A binder for this site on the large ribosomal subunit protein uL29, from Pseudomonadota, has to cover a helical surface that is both greasy and positively charged. Leucines, isoleucines and a phenylalanine lie among arginines and lysines, whose charged tips are costly to bury without a partner.

Target sequence: MKVQELREKNLSELGKELLSLRRAQFGLRLQHRTQQLANVSQINKVRKDIARLKTIIREKTGQL

Starting design, an 87-residue minibinder: SRMAKAFLPFMKAVGRLSNVVLLADGDDDIDEDAADDDMSPSPANSKKKLKAFMNAAKNLKKAGTSDDLMKSIKVLYKTSKNILEND

The two are predicted to dock like this:
Amino acid sequence: MKVQELREKNLSELGKELLSLRRAQFGLRLQHRTQQLANVSQINKVRKDIARLKTIIREKTGQL
Amino acid sequence: SRMAKAFLPFMKAVGRLSNVVLLADGDDDIDEDAADDDMSPSPANSKKKLKAFMNAAKNLKKAGTSDDLMKSIKVLYKTSKNILEND
């Protein structure tokens, strides 16, 4: 996920990305809880992408 | 803008919903927004968070969001509801 591309998106597009990442997070958490997740680095990647996206959304809404 | 004012409460509601969909066995899976949540995990609180998410989404729609975002919201709502009902 490239920060420069995210900064060029409007809030609706950023919201769509956020929801896509949250759905992926739900799936990974389910796999992790049932001990079916072999690669926990995917959880870290999604968490980092969500945090990055939240920062940019806050910048665009004027909360920073 | 009107959408910006509704967007942060919506984003927070999404984060709080993620806390109750499923609990991982580690604290480092907990979102910052979910850590600020004052409702303990329970089936009743999970249903309340799902309702709060849809209320935040309705406010966002009134503020003038795109149809594409509303479609994504509905998909997430259905996904979350199915997970909670299959628990």
């Amino acid at each position: 996920m490239k920060v420069q591309e995210l900064r060029e998106k409007n809030l609706s597009e950023l919201g769509k990305e956020l929801l896509s990442l949250r759905r992926a997070q739900f799936g990974l958490r389910l796999q992790h809880r049932t001990q079916q997740l072999a690669n926990v680095s995917q959880i870290n990647k999604v968490r980092k992408d969500i945090a990055r996206l939240k920062t940019i959304i806050r910048e665009k809404t004027g909360q920073l | 803008s009107r959408m910006a004012k509704a967007f942060l409460p919506f984003m927070k509601a999404v984060g709080r919903l993620s806390n109750v969909v499923l609990l991982a066995d580690g604290d480092d899976d907990i979102d910052e927004d979910a850590a600020d949540d004052d409702m303990s995990p329970s089936p009743a609180n999970s249903k309340k968070k799902l309702k709060a998410f849809m209320n935040a989404a309705k406010n966002l729609k009134k503020a003038g969001t795109s149809d594409d975002l509303m479609k994504s919201i509905k998909v997430l709502y259905k996904t979350s509801k199915n997970i909670l009902e299959n628990d």

The design met the target with its first and third helices and an acidic loop. All structures and outcomes here were computed rather than measured, and real binding may differ. Each mutant was made from, and compared with, the current lead, initially the starting design.

## Mutant 1: positions 7 and 22

This mutant put isoleucine in place of Phe7 and proline in place of Leu22, both in the binder's first helix. Phe7 had touched target Leu11, Gly15 and Ile57, and Leu22 target Arg29. Predicted affinity after the pair was sharply reduced. No reliable bound arrangement emerged. Proline may have disrupted the helix, but the two effects were not separated.

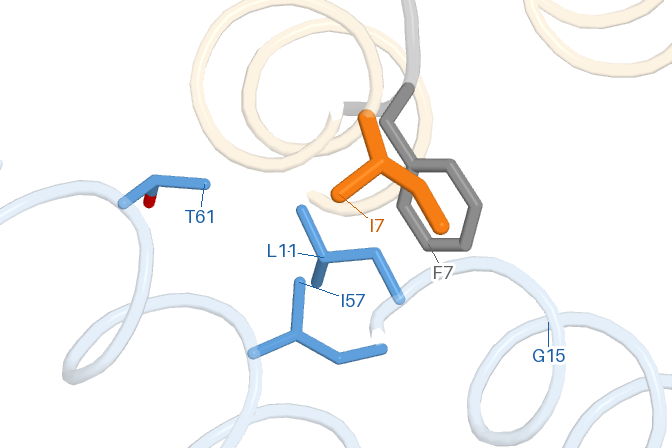
Isoleucine (orange) in place of Phe7 (gray), with target Leu11, Gly15, Ile57 and Thr61 in blue. Only one of the repeated predictions is pictured each time, with dashes for its possible hydrogen bonds; the text counts only contacts that most of the models share.

## Mutant 2: position 11

Met11, in the binder's first helix, lay against target Leu18, Lys54, Ile57 and Arg58. Grafting valine in its place greatly loosened the modelled grip. The binder could not be placed with confidence, perhaps because short, branched valine lacks methionine's reach across this patch.

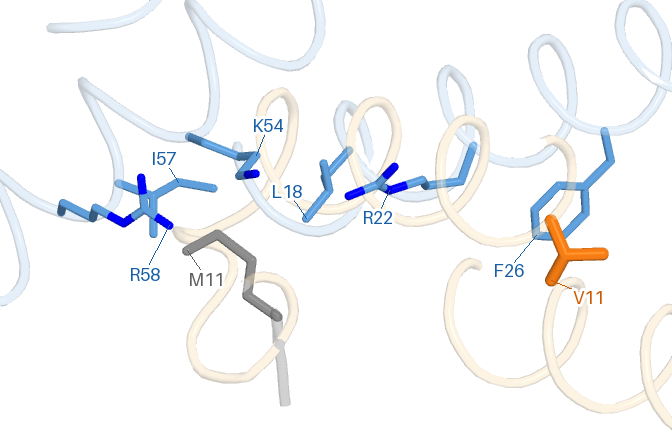
Valine in place of Met11, with target Leu18, Lys54, Ile57 and Arg58.

## Mutant 3: position 7

Serine went in place of Phe7, the binder's contact with target Leu11, Gly15 and Ile57. In this mutant, the predicted interaction was severely weakened. No convincing complex formed. Glycine leaves room on a helix surface that a ring can cover and a small polar side chain probably cannot.

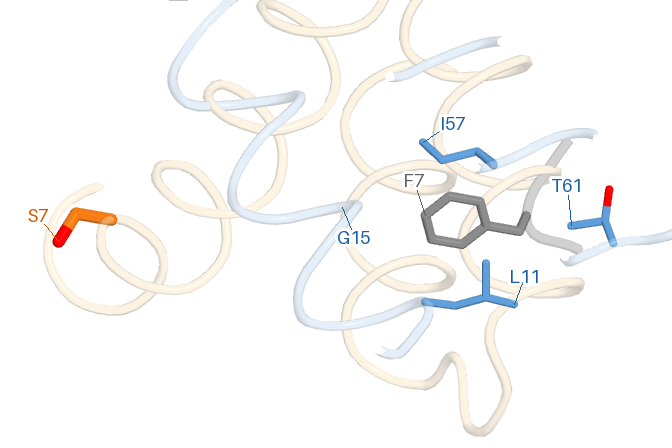
Serine in place of Phe7, with target Leu11, Gly15 and Ile57.

## Mutant 4: position 31

Asp31, in the binder's loop, formed salt bridges with target Arg22 and Lys54. Glutamate in its place was predicted to render the binder far less potent at binding. Its position on the target became uncertain. Since the charge was unchanged, the bridges may depend on side-chain length.

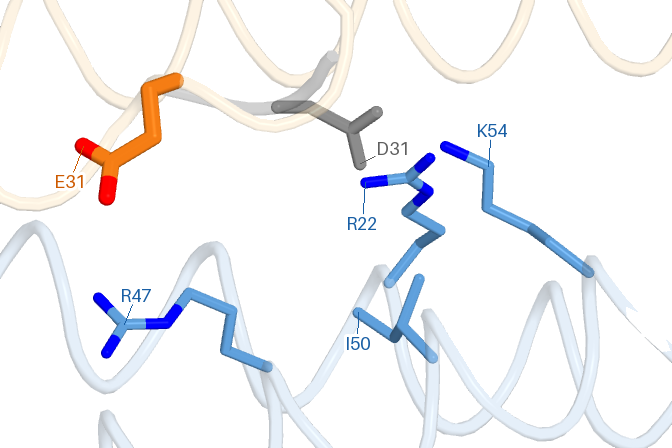
Glutamate in place of Asp31, with target Arg22 and Lys54.

## Mutant 5: position 27

Alanine went in place of Asp27, a binder loop residue with no lasting target contact. The substitution probably improved binding, according to the prediction, and this mutant became the current lead.

Ala27 rested on target Arg29. Elsewhere, binder Asp25 gained a backbone hydrogen bond to target Arg33, while binder Asp33 and Leu69 picked up packing against target Lys54 and Ser12, respectively. A small neutral side chain may have let the loop settle closer to the target.

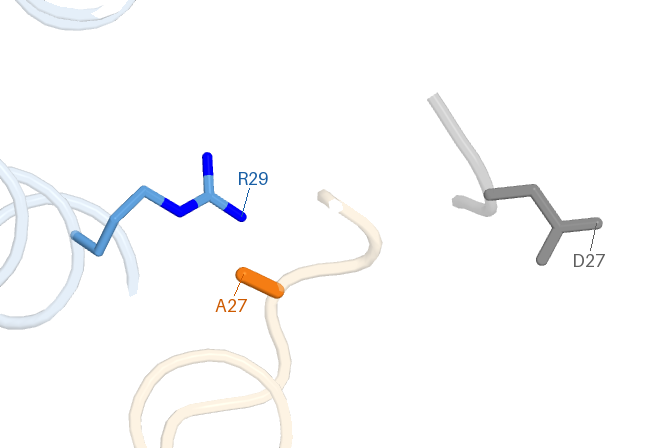
Alanine in place of Asp27, with target Arg29.

## Mutant 6: position 25

Leucine went in place of Asp25, late in the binder's first helix. The aspartate had touched target Arg29, Leu30 and Arg33, with a backbone hydrogen bond to the last. The short version: much worse predicted binding. No dependable pose remained, suggesting that this particular lead relied on the contacts around target Arg33.

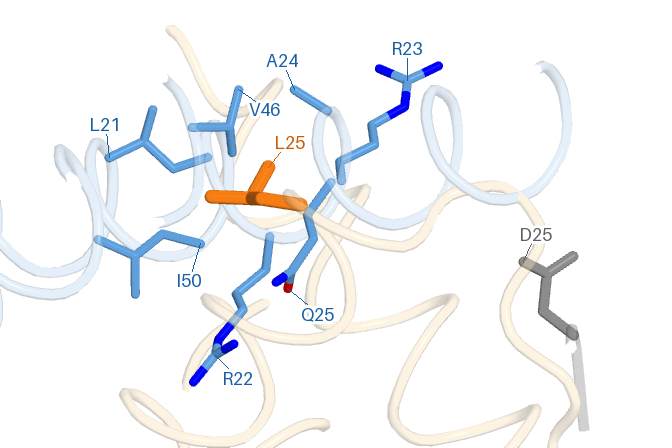
Leucine in place of Asp25, with target Arg22, Arg23 and Gln25.

## Mutant 7: position 69

Leu69, in the binder's third helix, covered target Ser12, Gly15 and Lys16. With isoleucine in its place, computed affinity was greatly reduced.

Ile69 touched target Lys16 and Leu19 instead. Binder Asp29 gained a contact with target Arg47, but binder Val14, Ser18 and Leu22 lost theirs with target Leu19, Arg22 and Phe26, respectively. Branching nearer the backbone may have disturbed how both helices sat.

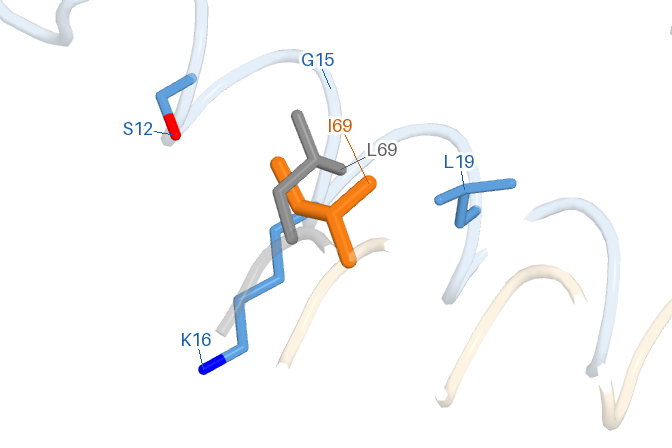
Isoleucine in place of Leu69, with target Ser12, Gly15, Lys16 and Leu19.

## Mutant 8: position 27

Glutamate went in place of Ala27, the binder loop residue resting on target Arg29. Grafting it onto the current lead loosened the predicted grip drastically. The binder found no clear placement. Both acids fared worse than alanine here, so small size or neutrality probably mattered more than a possible charge pair with the arginine.

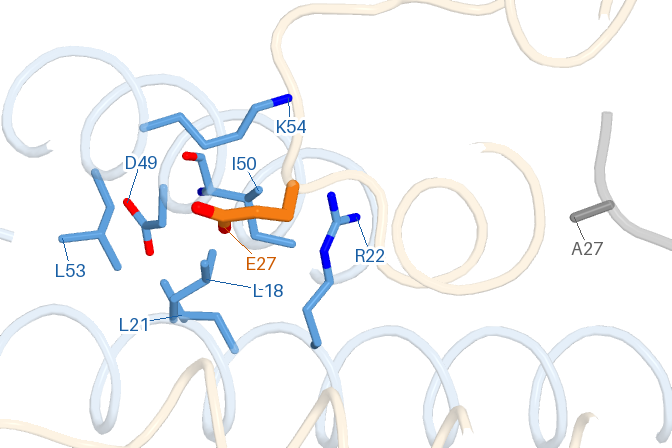
Glutamate in place of Ala27, with target Arg22, Ile50 and Lys54.

## Mutant 9: positions 14 and 18

The binder's first helix received leucine in place of Val14 and aspartate in place of Ser18. Val14 had touched target Leu19 and Arg22, and Ser18 target Arg22 and Phe26. In this mutant, the modelled interaction was greatly weakened. No trustworthy contacts could be read. Crowding and a buried charge were both plausible, but neither substitution was tested alone.

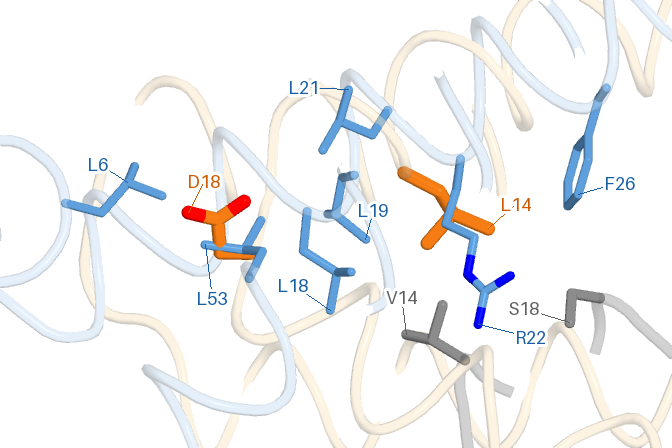
Leucine in place of Val14 and aspartate in place of Ser18, with target Leu19, Arg22 and Phe26.

## Mutant 10: position 22

In the current lead, Leu22 of the first helix lay against target Gln25, Phe26 and Arg29. Asparagine in its place was expected to render the binder much less potent at binding.

Asn22 made no consistent contact, and the binder shifted. Its Ser18 and Ala27 left target Arg22 and Arg29, and its Asp25 lost the hydrogen bond to target Arg33. Nonpolar packing here probably helped hold the neighbouring contacts in register.

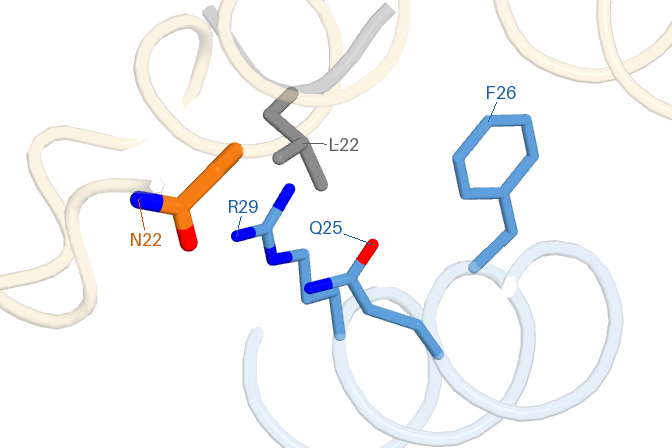
Asparagine in place of Leu22, with target Gln25, Phe26 and Arg29.

## Mutant 11: position 8

Phenylalanine went in place of Leu8, which touched target Thr61 from the binder's first helix. This probably impaired binding, as modelled.

The ring reached target Arg58, Thr61 and Gln63. Farther along, however, binder Leu22 lost target Phe26, and binder Asp25 lost its packing and hydrogen bond with target Arg33. In this lead, accommodating the ring may have cost contact at the helix's other end.

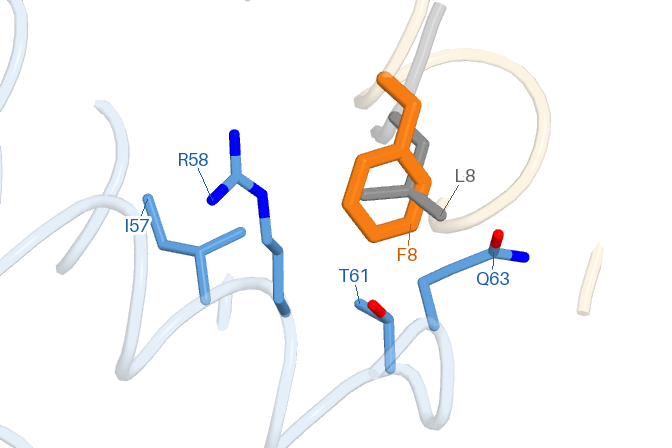
Phenylalanine in place of Leu8, with target Arg58, Thr61 and Gln63.

## Mutant 12: positions 76 and 87

This mutant combined phenylalanine in place of Leu76 with glutamine in place of Asp87. Leu76, in the binder's third helix, had touched target Arg22, Arg23 and Phe26, while the binder's terminal Asp87 had no regular partner. The short version: better predicted binding, and both substitutions entered the current lead.

Phe76 kept those contacts and added target Leu19, whereas Gln87 remained unengaged. Binder Asp31 gained packing on target Arg22, while binder Asp25, Asp68 and Ser72 lost packing on target Arg33, Lys16 and Leu19, respectively. The broader ring may have filled its patch better, though removing the terminal side-chain charge could also have contributed.

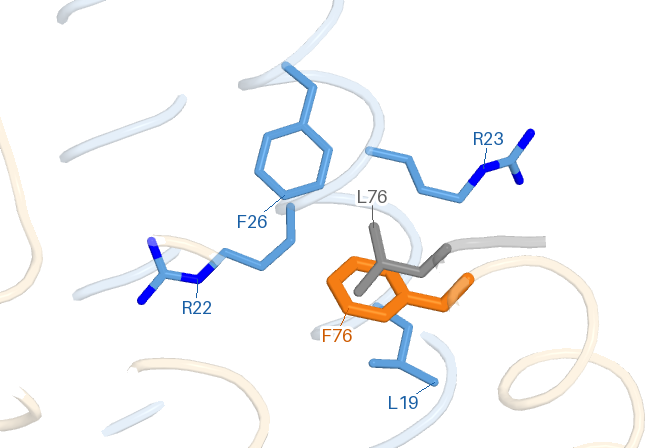
Phenylalanine in place of Leu76, with target Leu19, Arg22, Arg23 and Phe26.

## Mutant 13: position 8

Tyrosine went in place of binder Leu8, which still touched target Thr61. Predicted affinity after this substitution was essentially unchanged, and the current lead kept leucine.

Tyr8 touched target Gln63, while binder Phe7 picked up target Thr61, apparently an even trade. Because tyrosine and phenylalanine were tried in different leads, their differing outcomes could not be assigned to the hydroxyl.

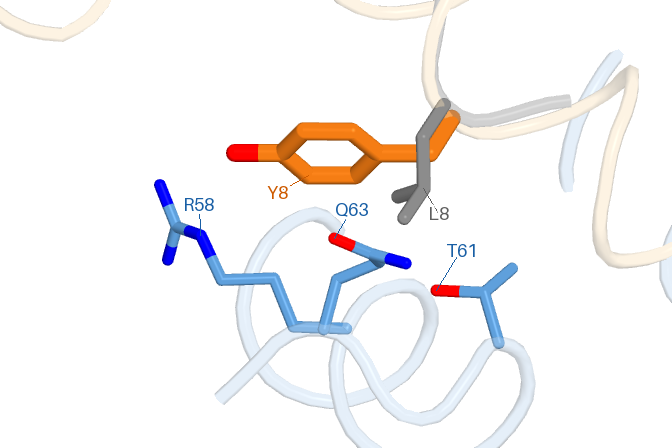
Tyrosine in place of Leu8, with target Arg58, Thr61 and Gln63.

## Mutant 14: position 25

Leucine in place of Asp25 was tried again, now in a binder carrying Phe76 and Gln87. Here the aspartate had made a salt bridge and a backbone hydrogen bond with target Arg33. Grafting leucine onto this design improved its predicted grip, and the mutant became the current lead.

Leu25 settled against target Phe26 and Arg29. Target Arg33 found new hydrogen bonds, a backbone one with binder Ala24 and another with binder Gln87. That compensation may explain the contrast with mutant 6, although the roles of Phe76 and Gln87 were not separated.

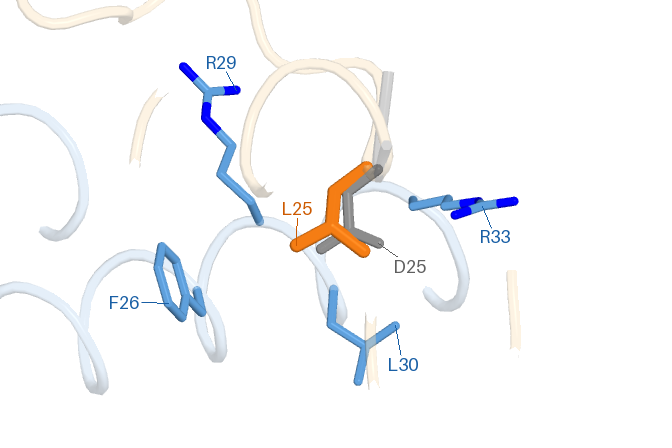
Leucine in place of Asp25, with target Phe26, Arg29, Leu30 and Arg33.

## Mutant 15: position 21

Leucine went in place of Val21, which met target Phe26 from the binder's first helix. In this mutant, the computed interaction was much weakened. No well-defined complex resulted. Several binder side chains already surrounded that ring, probably leaving little room for a longer one.

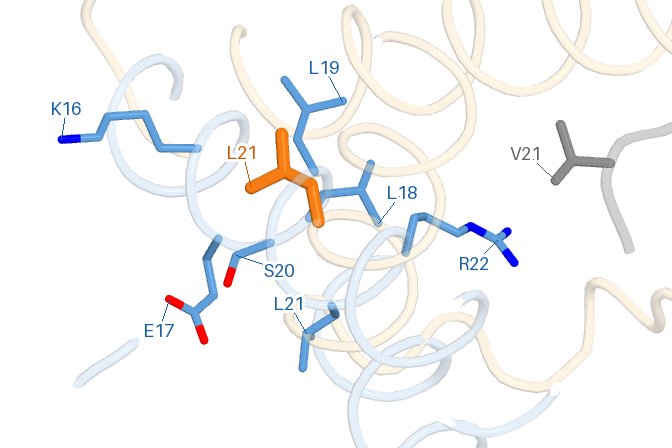
Leucine in place of Val21, with target Leu18, Leu19 and Arg22.

## Mutant 16: position 68

Asp68, in the binder's third helix, formed a salt bridge with target Lys16. Glutamate in its place probably impaired binding, by a wide predicted margin. The bound arrangement became unreliable. Side-chain length may have mattered, but the contacts did not explain so large an effect.

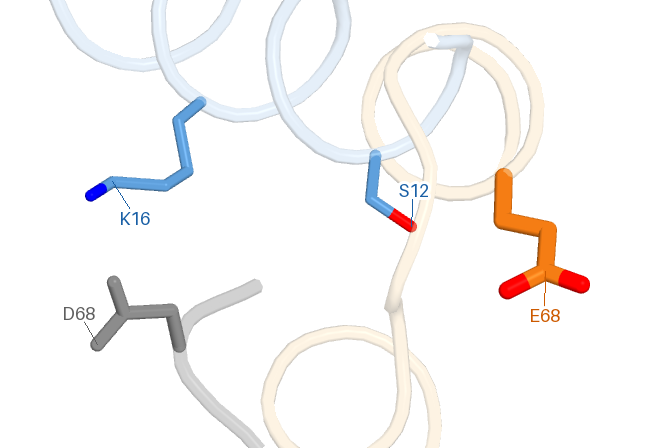
Glutamate in place of Asp68, with target Ser12 and Lys16.

## The design and the site

The best design was mutant 14, predicted to bind far better than the start. It carried leucine in place of Asp25, alanine in place of Asp27, phenylalanine in place of Leu76 and glutamine in place of Asp87.

Final sequence: SRMAKAFLPFMKAVGRLSNVVLLALGADDIDEDAADDDMSPSPANSKKKLKAFMNAAKNLKKAGTSDDLMKSIKVFYKTSKNILENQ

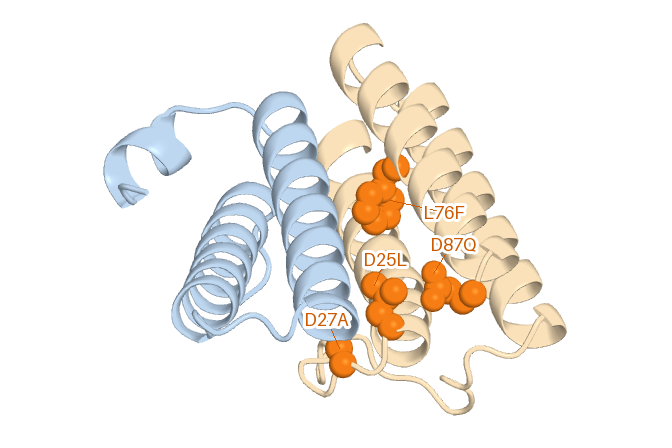
The whole final complex, with the target pale blue, the binder pale orange and the side chains that differ from the start as orange spheres.

The predictions favored a closely fitted nonpolar core. At one end, binder Phe7 and Leu69 covered the surface around target Gly15, and the long binder Met11 reached target Leu18 and Ile57. At the other, binder Ser18, Val21, Leu22, Leu25, Phe76 and Ile83 surrounded target Phe26.

Around that core, they favored short acids at specific positions: binder Asp31 for target Arg22 and Lys54, and binder Asp68 for target Lys16. Binder Asp29 and Asp33 also formed salt bridges but were never varied. Binder position 27 did best small and neutral, and leucine at 25 was favored only in the design where target Arg33 had other hydrogen-bond partners.

The predictions argued against shrinking the binder's Phe7 or Met11, making its Leu22 polar, or adding an acid merely because an arginine is near. A ring at binder position 8 brought no gain. They also disfavored apparently conservative substitutions at binder positions 21, 31, 68 and 69, where side-chain length and branching seemed to matter as much as chemical class.